An arginine sits in a loop of the target, a recombinase domain-containing protein, with isoleucine, methionine and proline side chains close by. The binder is a 65-residue minibinder that meets this loop and the nearby strands, mainly through a long loop of its own and its third helix. All structures and changes in binding described here are computed by a model, not measured.

Target sequence: MEDEIDKLKQENEKLKQEIEELKSKISDNNRGEIQKKGMMQKASKGNIMTRPAFGYKLENSKLIPAENFREVEEIFEEFLTTNISLTQLSKKHNFSVNGLKKILKNFTYIGKIKFNNQIHEGNHQPIISSTLFNHVQNKLEKIGIK

Starting binder, the initial baseline: MTEAEARRIVREYPDDPEELLAYFRANFGPPDPDDRGYPPDDESQDELNARLVLMEAMAEAEAAQ

Folding the sequences together gives this model.
């Protein structure tokens, strides 16, 4: 009876080890597939690990306004209410001109996201009012920025 | 990538922070140092959530070192 119990314990432990080996092999296969997918996405869309949108920070896997969110407000307001050029504004805030254009055009700042040429509600708080954002889009269009 | 796929990656990776960081660097490349936070112009909520899940896991691994 004790010898039979010992044999069963040994077989149970061996089966546990076999289960763990099989789990590891499955995990290795998943890593290979994920690696291929990550490389293809990087080639087509750029680095998947881009930073949170300027003016936001990450908390609990969500975007919340960062301590510097007021700089976003300043960028939009100054662009709209003065005759500052995109070149001058970008230098003032340490962006490239193209980087500044991306900020001014992005629906993220009004709490929305753009996908398949459609605008959806995001799950994050806006920094900029829709009114301010729309006025900025009108100004960008008038100066030839699409 | 979906949020579900991103959470699976984080759940299934090695428990060692150094291995996790090496895994992310090999599979997704290093963060772009010139990226000041320019979100993609065409990104679904699910794709954004996935990216935030991975970024949070990477930040936690870096803090643990």
């Amino acid at each position: 009876m004790e010898d039979e119990i010992d044999k069963l314990k040994q077989e149970n432990e061996k089966l546990k080890q076999e289960i763990e080996e099989l789990k590891s092999k499955i995990s290795d296969n998943n890593r290979g597939e994920i690696q291929k997918k990550g490389m293809m996405q990087k080639a087509s869309k750029g680095n998947i690990m881009t930073r949170p949108a300027f003016g936001y920070k990450l908390e609990n896997s969500k975007l919340i306004p960062a301590e510097n969110f007021r700089e976003v407000e300043e960028i939009f307001e100054e662009f709209l209410t003065t005759n500052i050029s995109l070149t001058q504004l970008s230098k003032k805030h340490n962006f490239s001109v193209n980087g500044l254009k991306k900020i001014l055009k992005n629906f993220t700042y009004i709490g929305k996201i753009k996908f398949n040429n459609q605008i959806h509600e995001g799950n994050h708080q806006p920094i900029i009012s829709s009114t301010l954002f729309n006025h900025v889009q009108n100004k960008l269009e008038k100066i030839g920025i699409k | 990538m979906t949020e579900a796929e991103a959470r699976r990656i984080v759940r299934e990776y090695p428990d060692d922070p150094e291995e996790l960081l090496a895994y992310f660097r090999a599979n997704f490349g290093p963060p772009d140092p010139d990226d000041r936070g320019y979100p993609p112009d065409d990104e679904s909520q699910d794709e954004l959530n996935a990216r935030l899940v991975l970024m949070e896991a990477m930040a936690e691994a870096e803090a643990a070192q």

Y38D, in the binder's long loop, is predicted to stabilize the complex and becomes the baseline. The tyrosine lies against target F95, G99, K102 and I103, whereas the aspartate keeps only K102, whose positive charge plausibly suits it. The binder shifts, and its R36 takes over the tyrosine's patch. Binder R36 and G37 lose hydrogen bonds to the target backbone, while P33 and D34 gain bonds to target R51 and S96.

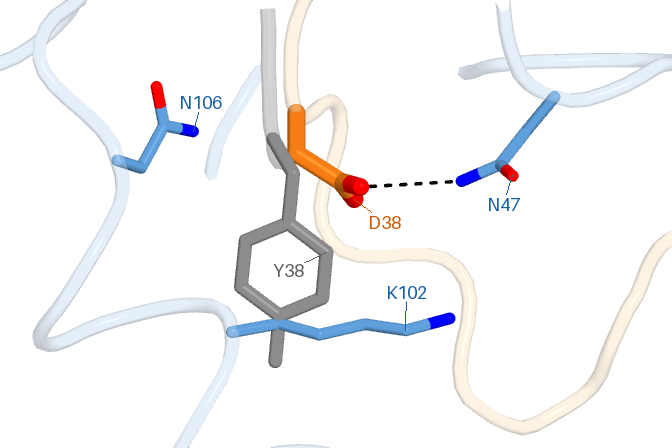
Y38D near target N47, K102 and N106, with the old binder laid onto the new pose, the old side chain gray, the new one orange and target residues blue. Only one of the repeated predictions is pictured each time, with dashes for its possible hydrogen bonds; the description keeps to bonds found in a majority of the models.

Together, P31V, E43Q and L52F are predicted to destabilize the complex, so the baseline stays. In a shifted pose, binder V31 gains contact with target M49 and T50, but position 43 loses its backbone hydrogen bond to target K114. On helix 3, F52 keeps target L58, S61 and L63 but leaves K62. The losses may outweigh the gains.

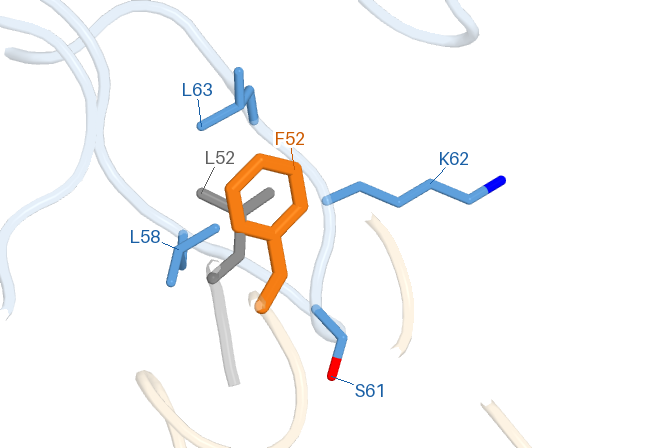
L52F among target L58, S61, K62 and L63.

The mutant D41E, D42N, E43K, E47D brings a large predicted destabilization and is dropped. In the baseline, this acidic stretch leading into helix 3 follows target K114, F115 and N116, with hydrogen bonds from binder D42 and E43. The mutant cannot be placed reliably. A lysine near target K114 might be repelled, but that mutation is not isolated.

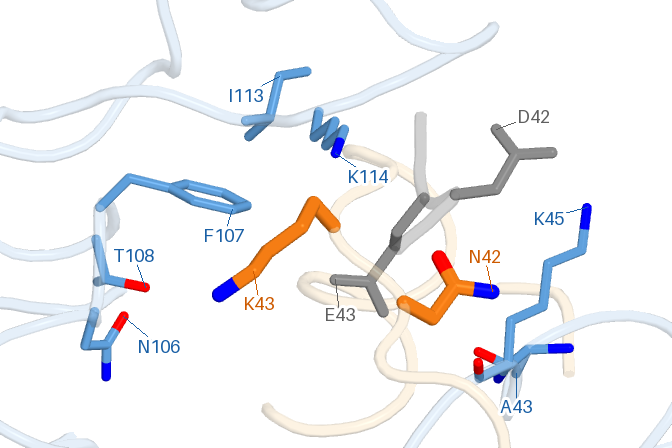
D42N and E43K laid onto the baseline pose, near target K45, N106, I113 and K114.

R7A, in helix 1, is predicted to destabilize the complex severely and is not kept. The arginine only grazes target N60 and S61, yet without it the binder has no dependable pose. The contacts do not explain this.

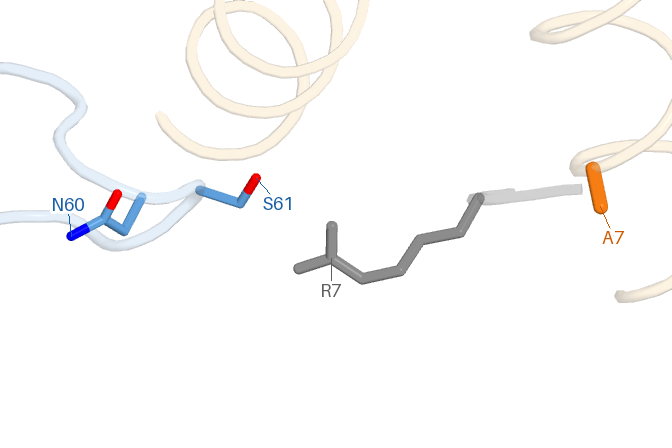
R7A laid onto the baseline pose, beside target N60 and S61.

Combining F24Y, R36W and S44T sharply destabilizes the modelled complex, and the baseline stands. Binder F24 brushes target M39 and M49, S44 rests on target F115, and R36 lies along target F95, G99, K102 and I103. Tryptophan would remove a like charge near target R51, but its rigid ring may fit poorly. The mutant's placement is too uncertain to tell.

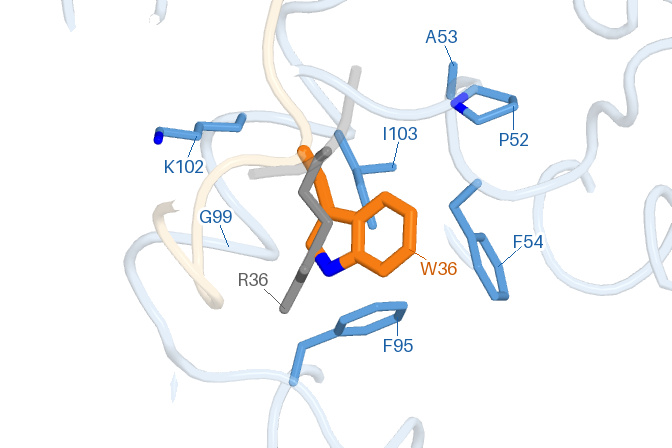
R36W on the baseline pose, with target F54, F95, G99, K102 and I103.

Y23A, F28G, E43D and E56D are predicted to destabilize the complex greatly and are discarded. No trustworthy pose emerges. All four shorten side chains, probably costing helix 2 the packing of Y23 on target M39 and of F28 on target I48 and M49. Binder D56 may also fall short of target N60 and S61, to which the glutamate hydrogen-bonds.

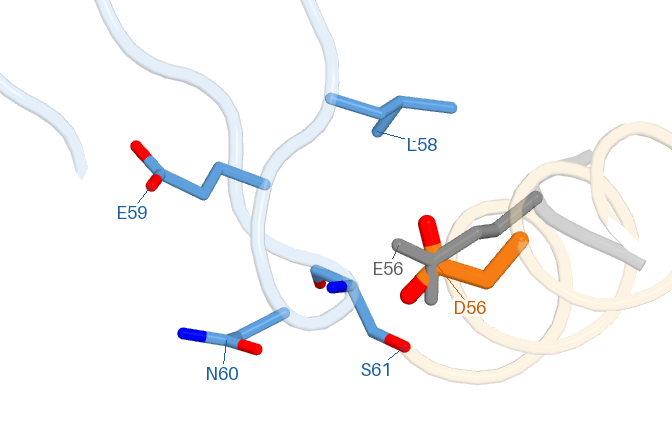
E56D on the baseline pose, next to target L58, E59, N60 and S61.

With D34V alone, predicted stability falls steeply, and the aspartate stays. This loop residue hydrogen-bonds to target S96 and N98 and, through its backbone, to K102. Valine cannot make the side-chain bonds, which may be why the model finds no clear placement.

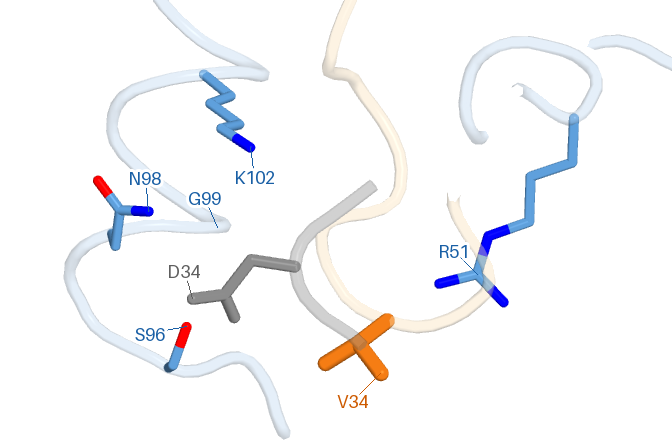
D34V on the baseline pose, near target S96, N98 and K102.

The mutant M1L, G37R, N49T is expected to destabilize the complex heavily and is set aside. Binder M1 rests on target M39, K42 and A43, N49 skims target N123, and G37 sits lightly by target R51, P52 and A53. Arginine could crowd that space or repel target R51, though the mutant has no reliable pose to check.

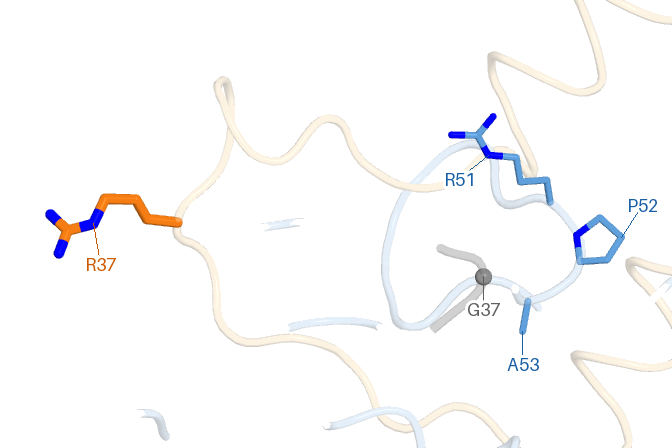
G37R on the baseline pose, beside target R51, P52 and A53.

R7I, E19R, F28M and D41E destabilize the predicted complex and are not carried forward. Binder F28 lies against target I48 and M49, whereas M28 finds no lasting partner, and neither does I7 or R19. Position 41 still only brushes target K114. The pose moves and binder P33 loses its bond to target R51, so the missing ring is just one possible cause.

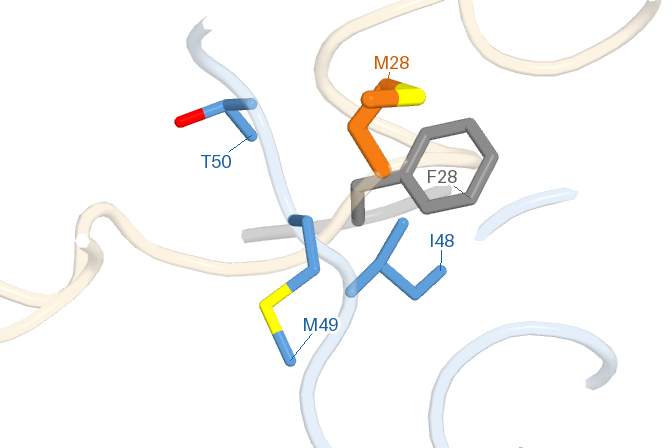
F28M near target I48, M49 and T50, with the old binder laid onto the new pose.

For Y23R, P31E, P39V and D46E, the prediction is strong destabilization, leaving the baseline unchanged. Binder Y23 and P39 contact target M39 and F107 respectively, while P31 and D46 have no steady partners. The mutant's pose is unresolved. Replacing two prolines may loosen the loop, and arginine may suit the target methionine less than a ring does.

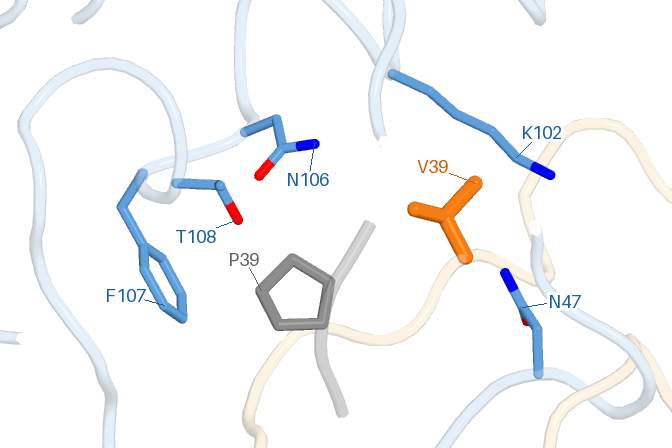
P39V on the baseline pose, near target N106, F107 and T108.

F28V, R36D and N49L are predicted to destabilize the complex markedly and are dropped. Aspartate at binder position 36 might attract target R51, but it lacks arginine's long chain for packing along target F95 and I103. Valine likewise offers target I48 and M49 less surface than phenylalanine. Without a credible pose, both explanations are tentative.

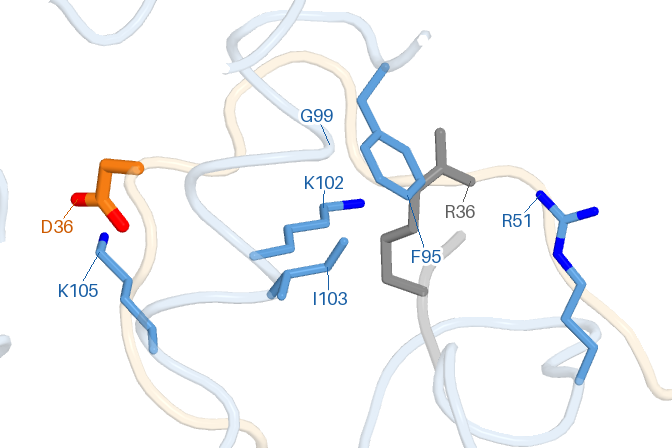
R36D on the baseline pose, among target R51, F95, K102 and I103.

D42N, E47D and L48F are predicted to stabilize the complex, and all three join the baseline. On helix 3, L48 hardly reaches target I113 and H124, whereas F48 packs against both and adds L63. Binder N42 preserves the contacts with target F115 and N116, D47 gives up a faint one with F115, and binder N49 gains a hydrogen bond to target N123. Fuller hydrophobic packing by the ring is a likely contributor, though it is not tested alone.

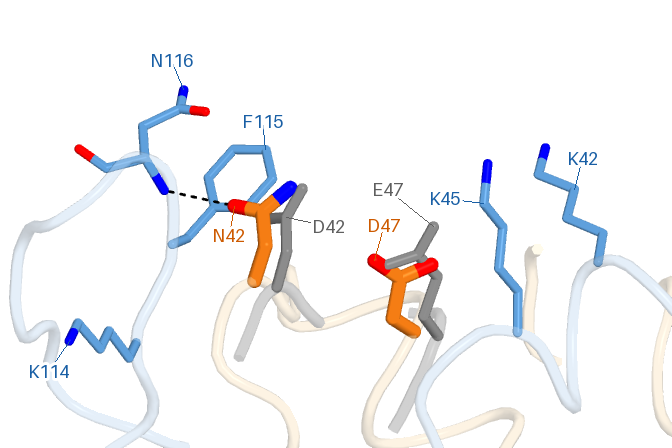
D42N and E47D with target K45, K114, F115 and N116.

The mutant N27L, R36W, F48K, R51F greatly destabilizes the modelled complex and is not kept. Its placement is uncertain. Lysine puts a charge where binder F48 meets target L63 and I113, and tryptophan again replaces the arginine along target F95 and I103. Either could be costly, as could replacing the binder's own R51, which rests on target M49.

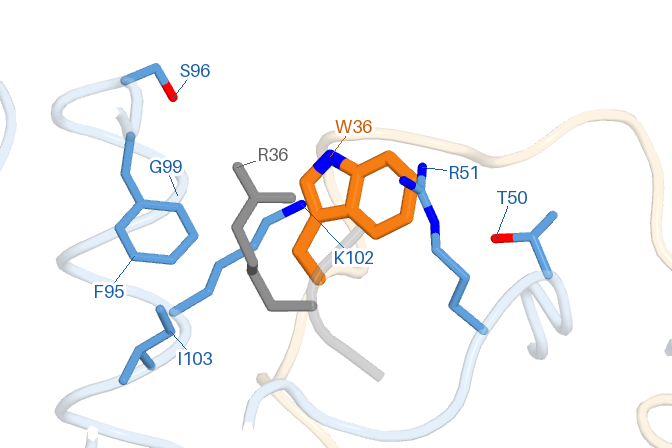
R36W on the baseline pose, near target R51, F95, G99 and I103.

With Y13F, P30E, P39A and A59M, the complex is predicted to be more stable, and this mutant becomes the baseline. On helix 3, M59 reaches target P52, where alanine has no steady contact. Binder A39 trades proline's packing on target F107 for light contact with N106 and T108, while F13 and E30 have no regular partners. The pose shifts, bringing binder L21 onto target M49 and P33 onto target I48 and M49, as binder R36 leaves target F95 and G99. The added nonpolar contact may explain the gain, but no single mutation can be credited.

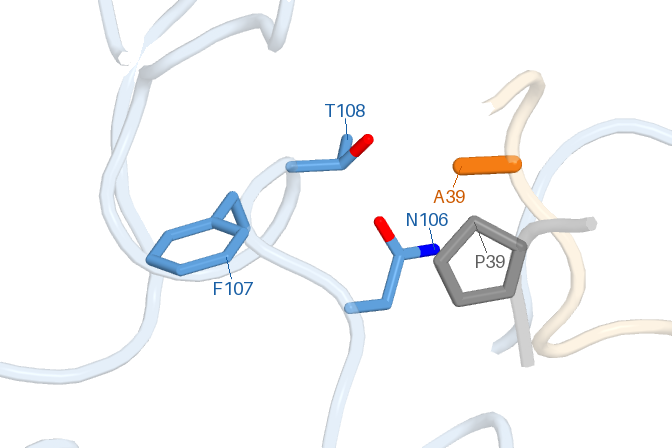
P39A beside target N106, F107 and T108.

D41A leaves predicted stability essentially unchanged and is not adopted. Although the pose shifts, both side chains merely graze target K114, suggesting that this loop charge contributes little.

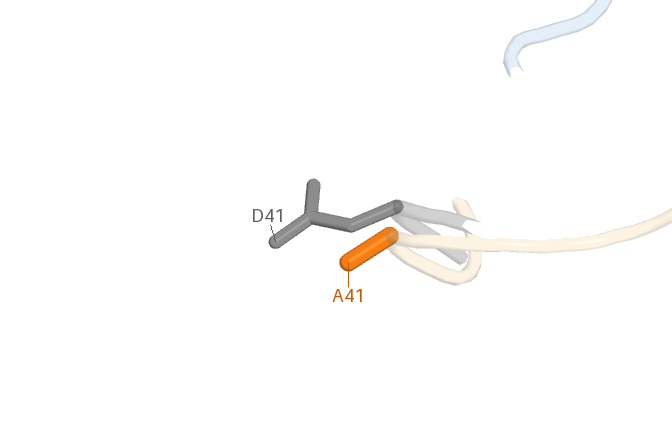
D41A, with no target residue close enough to be drawn.

R7G is predicted to destabilize the complex strongly, so the arginine stays. Its faint contact with target N60 and S61 disappears and the binder shifts, pulling L21 off target M49 and P33 off target I48 and M49, despite new contacts elsewhere. Since alanine and the isoleucine-containing mutant also fare poorly, arginine may support the binder's own fold.

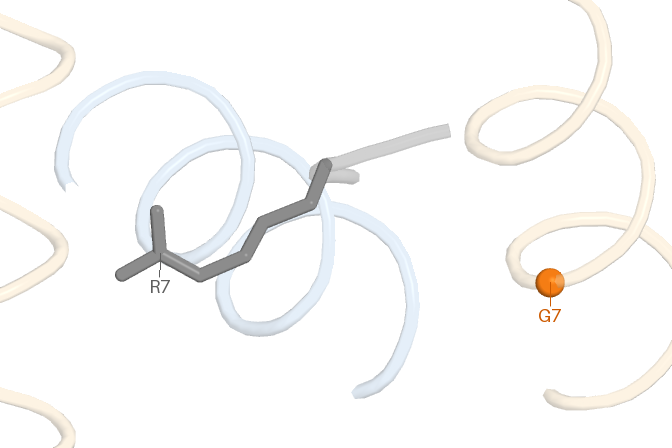
R7G with the old binder laid onto the new pose and no target residue near enough to draw.

The best design carries Y13F, P30E, Y38D, P39A, D42N, E47D, L48F and A59M. Its interface is modelled with confidence, and its complex is predicted to be far more stable than the starting one.

Final sequence: MTEAEARRIVREFPDDPEELLAYFRANFGEPDPDDRGDAPDNESQDDFNARLVLMEAMMEAEAAQ

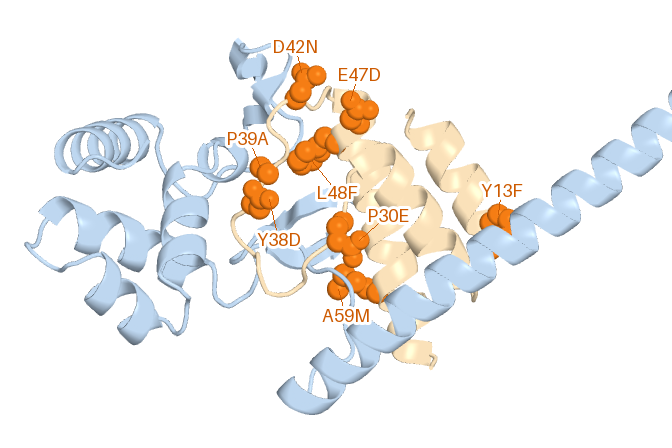
The whole final complex, with the target pale blue, the binder pale orange and side chains that differ from the start as orange spheres.

The predictions favor a binder that covers two nonpolar areas of this target. On helix 3, an aromatic F48 and an aliphatic L52 cover target L58, L63, I113 and H124 between them. Binder M55, M58 and M59, with L21, P31 and P33, surround the target loop from I48 to P52.

Polar contacts border this packing. Acidic side chains at binder 35 and 38 pair with target K102, and binder R36 hydrogen-bonds to the backbone of target P52 and F54. Binder residues 42 to 44 follow target K114 to N116, the amides of Q45 and N49 bond to target N123, and E56 reaches target S61.

The predictions argue most directly against shrinking binder R7 or placing valine at 34. Less certainly, because these mutations come in groups, they disfavor replacing binder F28 or R36 and putting a positive charge at 37, 43 or 48.